Antibody Fv design against a Psychroflexus carboxypeptidase regulatory-like domain-containing protein

The target is a carboxypeptidase regulatory-like domain-containing protein from Psychroflexus.

Target sequence: MKKLAFILLSLAFISCGNDSNLLDGKVTNASGAPVENVLVQVMGTDLNSTTDAKGEFRINTKNRGDELILTHPDYQMSRIDIGDNSEISIELKEKKSQEQQK

Starting Fv, numbered sequentially along each chain: VH: EVQLVESGGGLVQPGRSLRLSCTASGFDLEEYAMSWVRQAPGKGLEWVAEIREQGNNPHTEYAESVKGRFTISRDDSKSIVYLQMNSLRTEDTALYYCTRSEITLIQERPIYVESIDVWGKGTTVTVSS VL: DIQMTQSPSSVSASVGDRVTITCRASQSIRILLNWYQQKPGKAPKLLIYAAKYLQSGVPSRFSGSGSGTDFTLTISSLQPEDFASYFCQQTRRKPWTFGGGTKVEME

The predicted pose of the binder on its target:
Amino acid sequence: MKKLAFILLSLAFISCGNDSNLLDGKVTNASGAPVENVLVQVMGTDLNSTTDAKGEFRINTKNRGDELILTHPDYQMSRIDIGDNSEISIELKEKKSQEQQK
Amino acid sequence: EVQLVESGGGLVQPGRSLRLSCTASGFDLEEYAMSWVRQAPGKGLEWVAEIREQGNNPHTEYAESVKGRFTISRDDSKSIVYLQMNSLRTEDTALYYCTRSEITLIQERPIYVESIDVWGKGTTVTVSS
Amino acid sequence: DIQMTQSPSSVSASVGDRVTITCRASQSIRILLNWYQQKPGKAPKLLIYAAKYLQSGVPSRFSGSGSGTDFTLTISSLQPEDFASYFCQQTRRKPWTFGGGTKVEME
Repeated sequence: MKKLAFILLSLAFISCGNDSNLLDGKVTNASGAPVENVLVQVMGTDLNSTTDAKGEFRINTKNRGDELILTHPDYQMSRIDIGDNSEISIELKEKKSQEQQK
Repeated sequence: EVQLVESGGGLVQPGRSLRLSCTASGFDLEEYAMSWVRQAPGKGLEWVAEIREQGNNPHTEYAESVKGRFTISRDDSKSIVYLQMNSLRTEDTALYYCTRSEITLIQERPIYVESIDVWGKGTTVTVSS
Repeated sequence: DIQMTQSPSSVSASVGDRVTITCRASQSIRILLNWYQQKPGKAPKLLIYAAKYLQSGVPSRFSGSGSGTDFTLTISSLQPEDFASYFCQQTRRKPWTFGGGTKVEME
């Protein structure tokens, strides 16, 4: 079975953009508004991206099946399994008021 | 002080059910992913199930050996994690630990990593044929 | 699933000895490996996370190294309280898997 998958991966690696490993995503808050400046990182690596003003990001995962971690000063940390997805939508939950008191 | 205390273990016949409880104290349960890890007599450690923190969308994962039979759940208002164990088998006999996962930032990289930083004392489940 | 192979299964040692335990992953786990200590009748305790970082309160005689598939835990000078079982664990992918353990016992 690796033969067919290898051929597809080889074509992706010929392209300049590592297209077979790219993941697109969108981050919103509970109100549905986009969240900018979210750090999106592949867990256990330094591979990362940051959301733009539309809450959008693109990240090279290197290995589908890894986990993303999303962090932002105003929002609770979130973890997302990449699975076989090439696109994901994530909602972040705001930090609790007791965190703000500190 | 941070503590996890399991209860609900016991001796049961194959095919029966048990519900384990894990009471958390000294920290805010809702901020942490929690797992059950079991250790059969004289054997190594086996991860059983995980429930993610209540952040975006609570997510559960199960070892293949228990999928469809066990259900992990949490009640953050009571600071309790549960493991409902149905259709128990003799191979489920073990000491069951409730565990807390910690996500740590290694700043010099930077990278996030995960570990089990708190373990309960365990509760024993014996499934006798 | 990622299998973790740990060796030796047991070692007899004396206080003051240097003890080395190895752990091999069936595929690369980068640095996503933890070490735990379990004393008889007790729950495991985290010693080392991410291959080489000591958990708070763990003595400096413990050290870890490795990346990819091959990892080691070293106790530079064994103390009486170090007679215990040691387990590695990968966190690269679910299901999380543990090594079979190494029992360090008094000679």

All structures here are computer models, and the effects on binding are predicted from them rather than measured.

Built into the starting design, VH I111T/VL R92H is predicted to leave binding about the same. VH I111 lies against target G44, T45 and D46, while threonine keeps only T45 and hydrogen-bonds to its backbone. Histidine at VL 92 gives up the arginine's salt bridge to target D66 and only grazes that loop. Gains and losses may cancel, and neither change is kept.

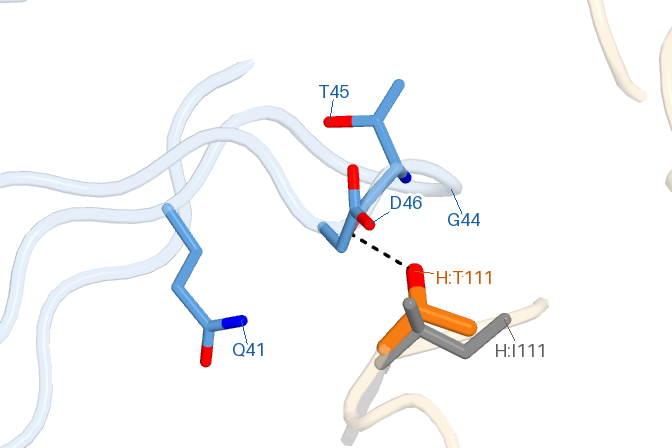
VH I111T beside target G44, T45 and D46, with the old side chain gray, the new one orange and target residues blue. Only one of the repeated predictions is pictured each time, with dashes for its possible hydrogen bonds; the text counts only contacts that most of the models share.

Should the binder carry VL R92W, its affinity is expected to rise. This position again loses its salt bridge to target D66, but tryptophan rests against target T45, R64 and G65, and neighboring VL R93 gains a hydrogen bond to the backbone of target N63. A broad ring spanning two target loops seems to be worth more here than a charge pair. This mutant becomes the current lead.

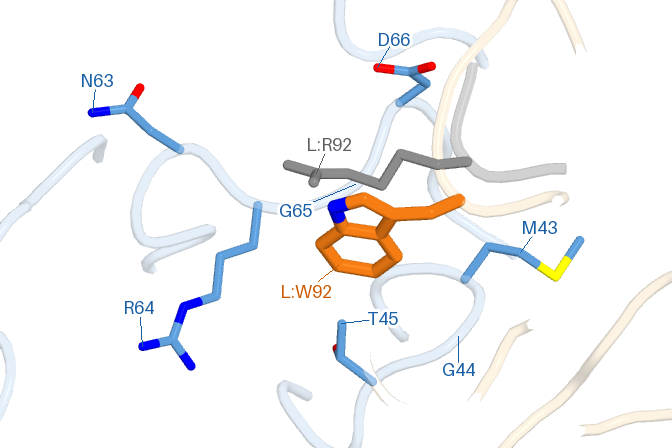
VL R92W with target T45, R64, G65 and D66.

Modelling VH I111L/VL R30Y suggests poorer binding than the current lead. Leucine covers target G44 and T45 just as isoleucine does. VL R30 touches target T45 and hydrogen-bonds to the G44 backbone, whereas tyrosine only brushes target G44 and R64. The contacts point to the VL change, though the pair does not isolate it. Both are dropped.

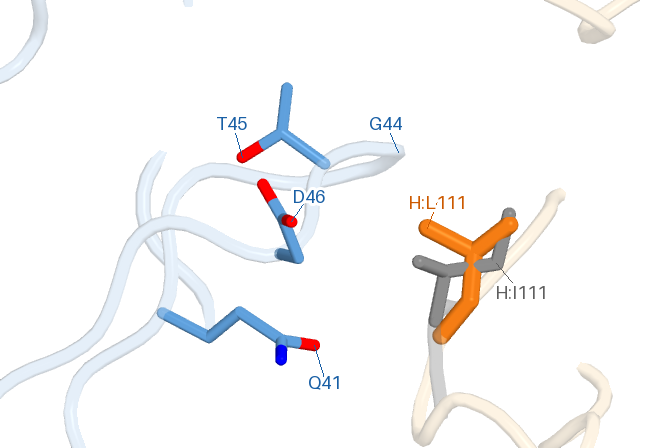
VH I111L beside target G44, T45 and D46.

The VH Y112T/VL K94N mutant's predicted affinity sinks far below that of the current lead. The tyrosine lies across target I69, T71 and M77. Threonine keeps I69 and the backbone hydrogen bond to target G44, and it contacts target Q41 and M43, but it no longer reaches T71 or M77. VL 94 also loses its backbone hydrogen bond to target D66. Either loss could matter, and neither change is kept.

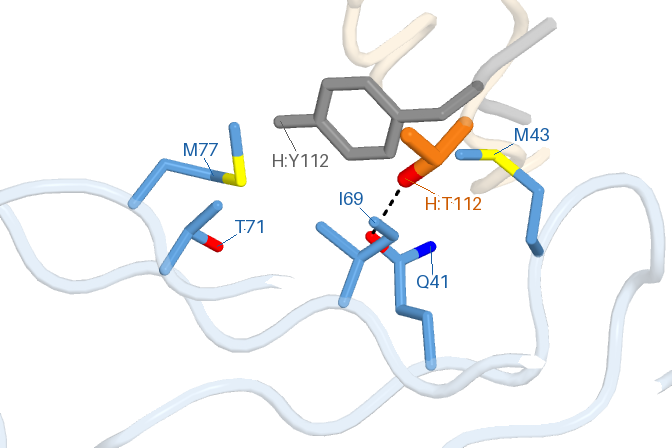
VH Y112T among target Q41, M43, I69, T71 and M77.

Following VH Y112I alone, the binder is expected to hold the target less tightly. Isoleucine preserves the backbone bond to target G44 and sits against target Q41, M43 and I69, but leaves T71 and M77 uncovered. VH P110 also loses its backbone bond to target Q41. This largely nonpolar patch appears to need the ring's reach as well as its hydrophobicity, and tyrosine stays.

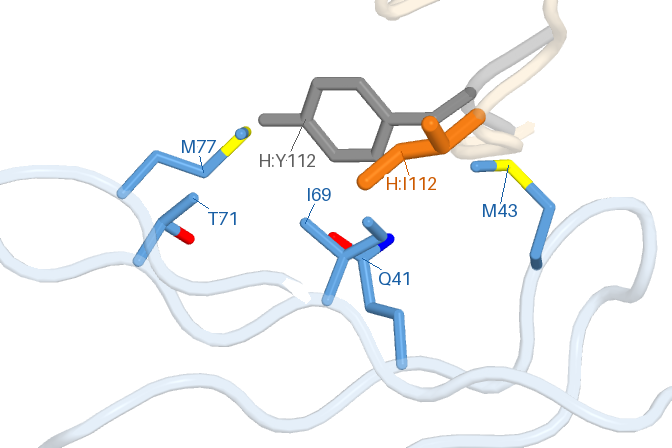
VH Y112I among target Q41, M43, I69, T71 and M77.

In the VH Q54S/I111V mutant, the modelled interaction is about as strong as in the current lead. Serine gives up only a glancing contact with target K93, and valine still covers target G44 and T45. Both positions seem to tolerate a shorter side chain without profiting from it, so the current lead stands.

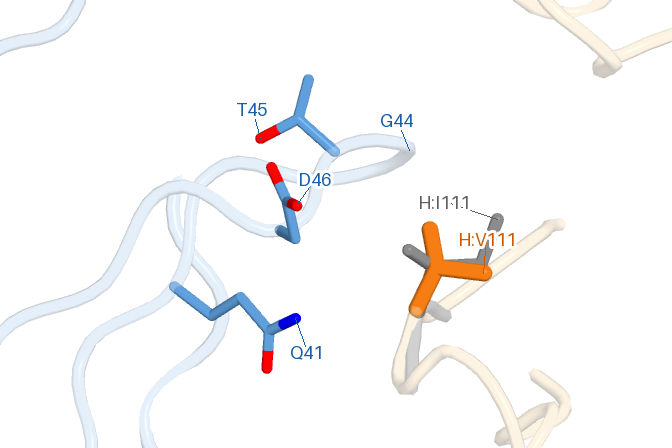
VH I111V beside target G44, T45 and D46.

Introduced into the current lead, VL R30Y/R93W loosens predicted binding. Tyrosine again forfeits the arginine's hold on target G44 and T45. At VL 93, tryptophan trades a salt bridge to target D66 and a hydrogen bond to the N63 backbone for contact with target G65. The rings probably fail to repay the lost polar bonds, though their separate costs are unknown. Both arginines stay.

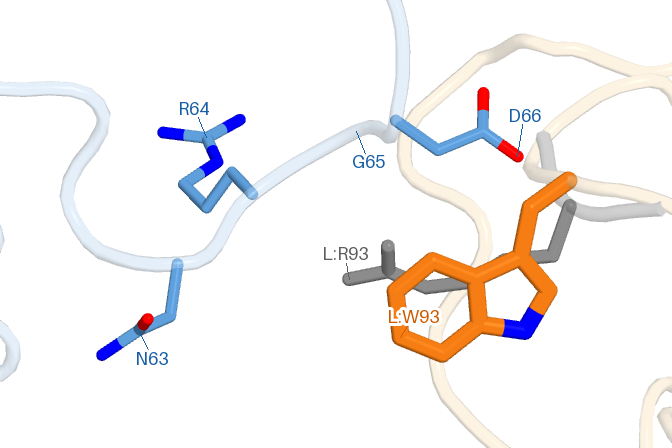
VL R93W with target N63, R64, G65 and D66.

If the binder carries VH N56S/VL L32N, its computed affinity rises. VH N56 has no lasting contact in the current lead, while serine sits against target R79 and hydrogen-bonds to its backbone. Adjacent VH G55 gains a backbone bond to target S78. Asparagine at VL 32 keeps leucine's contact with target G44 and adds a hydrogen bond to its backbone. Both changes pair a small polar group with the target's main chain, and either may explain the gain. This mutant becomes the current lead.

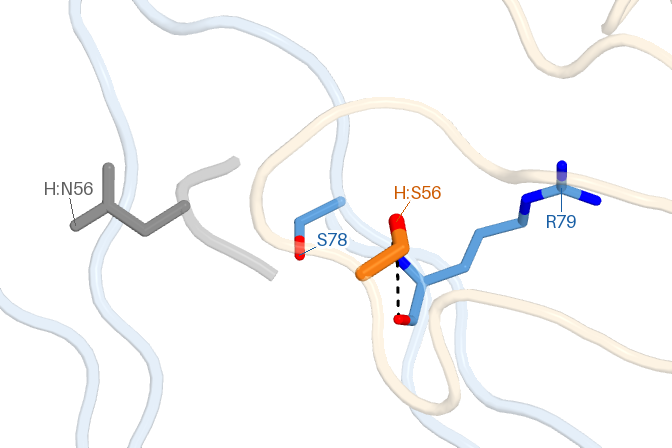
VH N56S beside target S78 and R79, with the old binder laid onto the new pose.

The prediction for VH E114D suggests much poorer binding. Like glutamate, aspartate forms a salt bridge with target R79 while lying near the like charge of target E67. It adds contact with target M43, and VH E53 loses contact with target M77. These small shifts do not explain so large a drop. Glutamate stays.

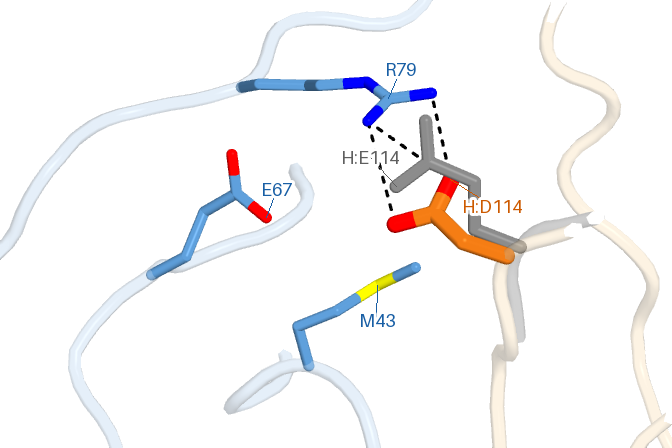
VH E114D with target M43, E67 and R79.

The VH S56Y mutant's affinity is predicted to fall below that of the current lead. Tyrosine leans on target S78 but loses serine's hydrogen bond to the R79 backbone. The bond from VH G55 to target S78 also goes, as does the salt bridge from VH E30 to target K96. The bulky ring may keep CDR-H2 from settling against this strand, and serine is retained.

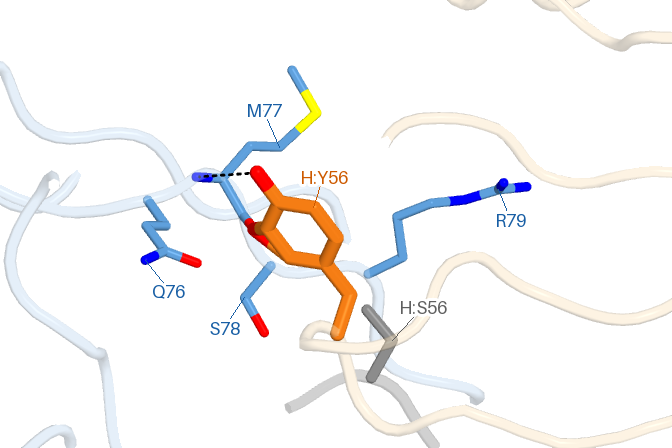
VH S56Y beside target Q76, M77, S78 and R79.

Following VH E114N/VL R30L, the binder is expected to bind about as tightly as the current lead. Asparagine loses the salt bridge to target R79 but also removes a negative charge near target E67. Leucine keeps contact with target T45, shedding both a salt bridge to target D46 and a positive charge near target R64. At each site, lost attraction may be offset by relieved repulsion. Neither change is carried forward.

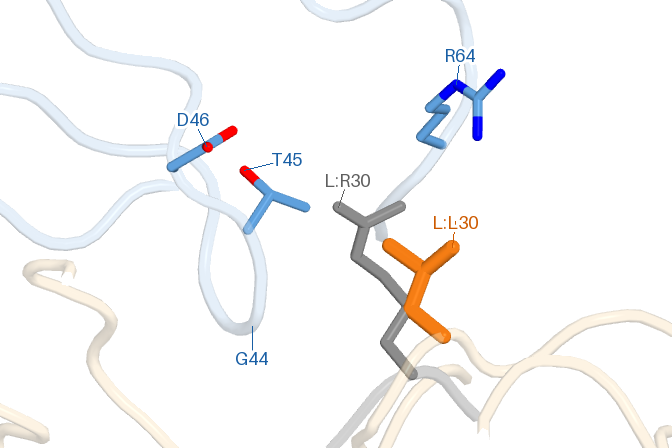
VL R30L with target G44, T45, D46 and R64.

In the VH D28W/S56D mutant, the computed interaction is weakened. Tryptophan exchanges a faint contact with target K96 for packing against target K102. Aspartate at VH 56 loses serine's hold on target R79, and VH G55 again loses its bond to target S78. The resemblance to VH S56Y suggests that position 56 is responsible, although VH D28W may contribute. Both are discarded.

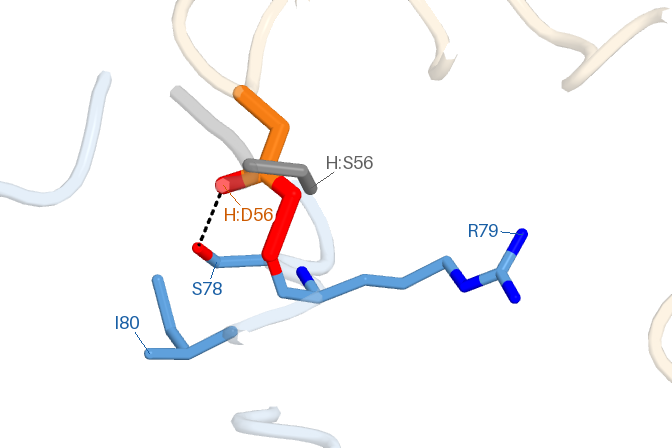
VH S56D beside target S78, R79 and I80.

Placed in the current lead, VH E31N roughly preserves predicted binding. The glutamate has no stable partner on the target, and asparagine only skims target E99. The position appears too peripheral for this change to count, and it is not kept.

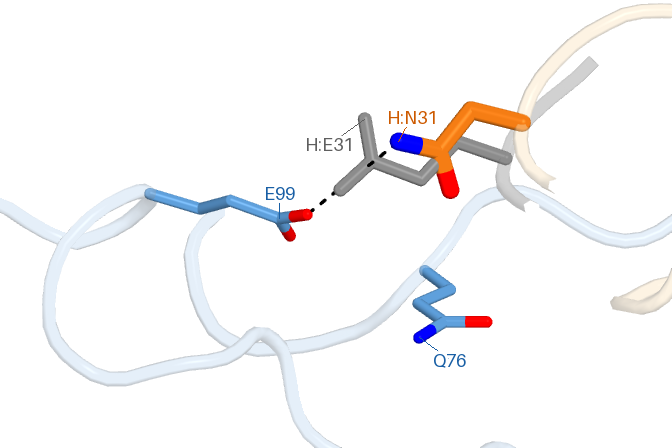
VH E31N with target Q76 and E99.

Should the binder carry VH G55A/P110G, its affinity is predicted to rise. Alanine keeps the backbone hydrogen bond to target S78 and adds contact with target Q76. Glycine at VH 110 keeps proline's backbone bond to target Q41. The added methyl group may fill a small gap, or a more flexible CDR-H3 may seat better, but the two effects are not separated. This mutant becomes the current lead.

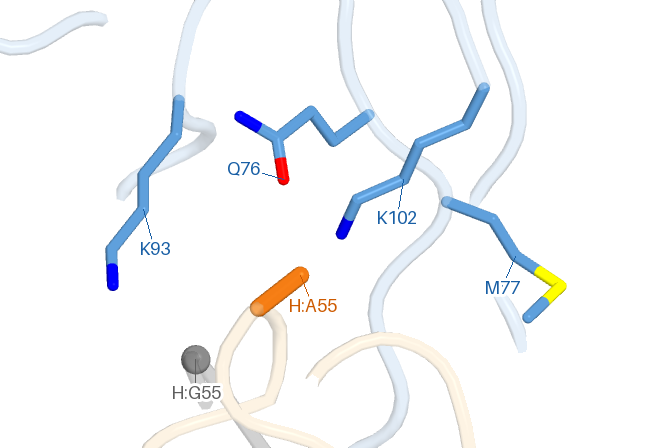
VH G55A with target Q76, M77, K93 and K102, with the old binder laid onto the new pose.

Modelling VH E114D in this new background suggests poorer binding. The salt bridge to target R79 and the nearness to target E67 both persist. Elsewhere, VL R93 swaps its salt bridge to target D66 for a hydrogen bond to the R64 backbone. A shorter acid may place its charge less favorably between target R79 and E67, but the contacts do not establish this. The change is dropped.

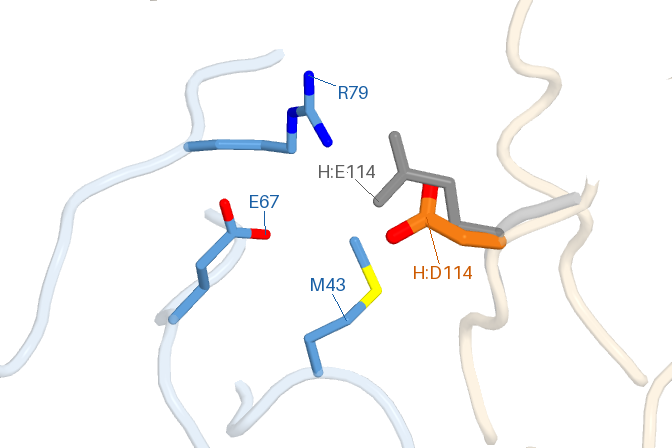
VH E114D beside target M43, E67 and R79.

The best design overall carries VH G55A/N56S/P110G and VL L32N/R92W. It is predicted to bind far better than the starting design, and its interface is modelled with confidence.

Final Fv: VH: EVQLVESGGGLVQPGRSLRLSCTASGFDLEEYAMSWVRQAPGKGLEWVAEIREQASNPHTEYAESVKGRFTISRDDSKSIVYLQMNSLRTEDTALYYCTRSEITLIQERGIYVESIDVWGKGTTVTVSS VL: DIQMTQSPSSVSASVGDRVTITCRASQSIRINLNWYQQKPGKAPKLLIYAAKYLQSGVPSRFSGSGSGTDFTLTISSLQPEDFASYFCQQTWRKPWTFGGGTKVEME

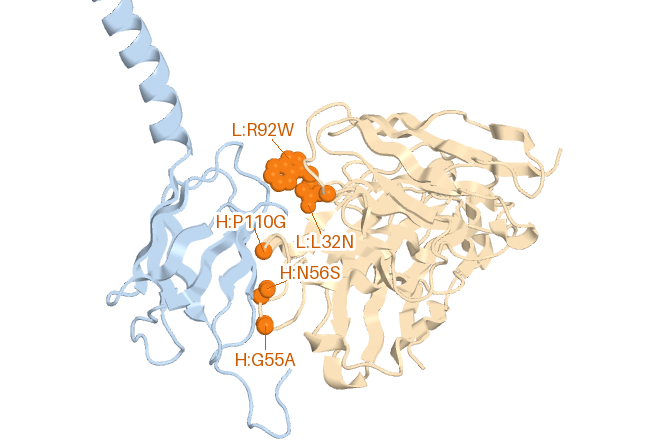
The whole final complex, with the target pale blue, the binder pale orange and side chains that differ from the start as orange spheres.

Against this target, the predictions favor hydrophobic cover of the patch formed by target M43, I69, T71 and M77, supplied by VH I103 and the ring of VH Y112. Around target G44 and T45, they favor a broad aromatic at VL 92 and accept isoleucine, valine or threonine at VH 111. Small side chains that bond to the target backbone, VH S56 and VL N32, are favored as a pair, as are VH A55 and G110. Salt bridges complete the modelled interface, joining VH R52 to target E67 and D81, VH E53 and E114 to target R79, and VL R93 to target D66.

The predictions argue against shrinking VH Y112, shortening VH E114 to aspartate, or putting tyrosine at VH 56. On the weaker evidence of paired changes, they also disfavor aspartate at VH 56 and aromatic rings in place of VL R30 and R93.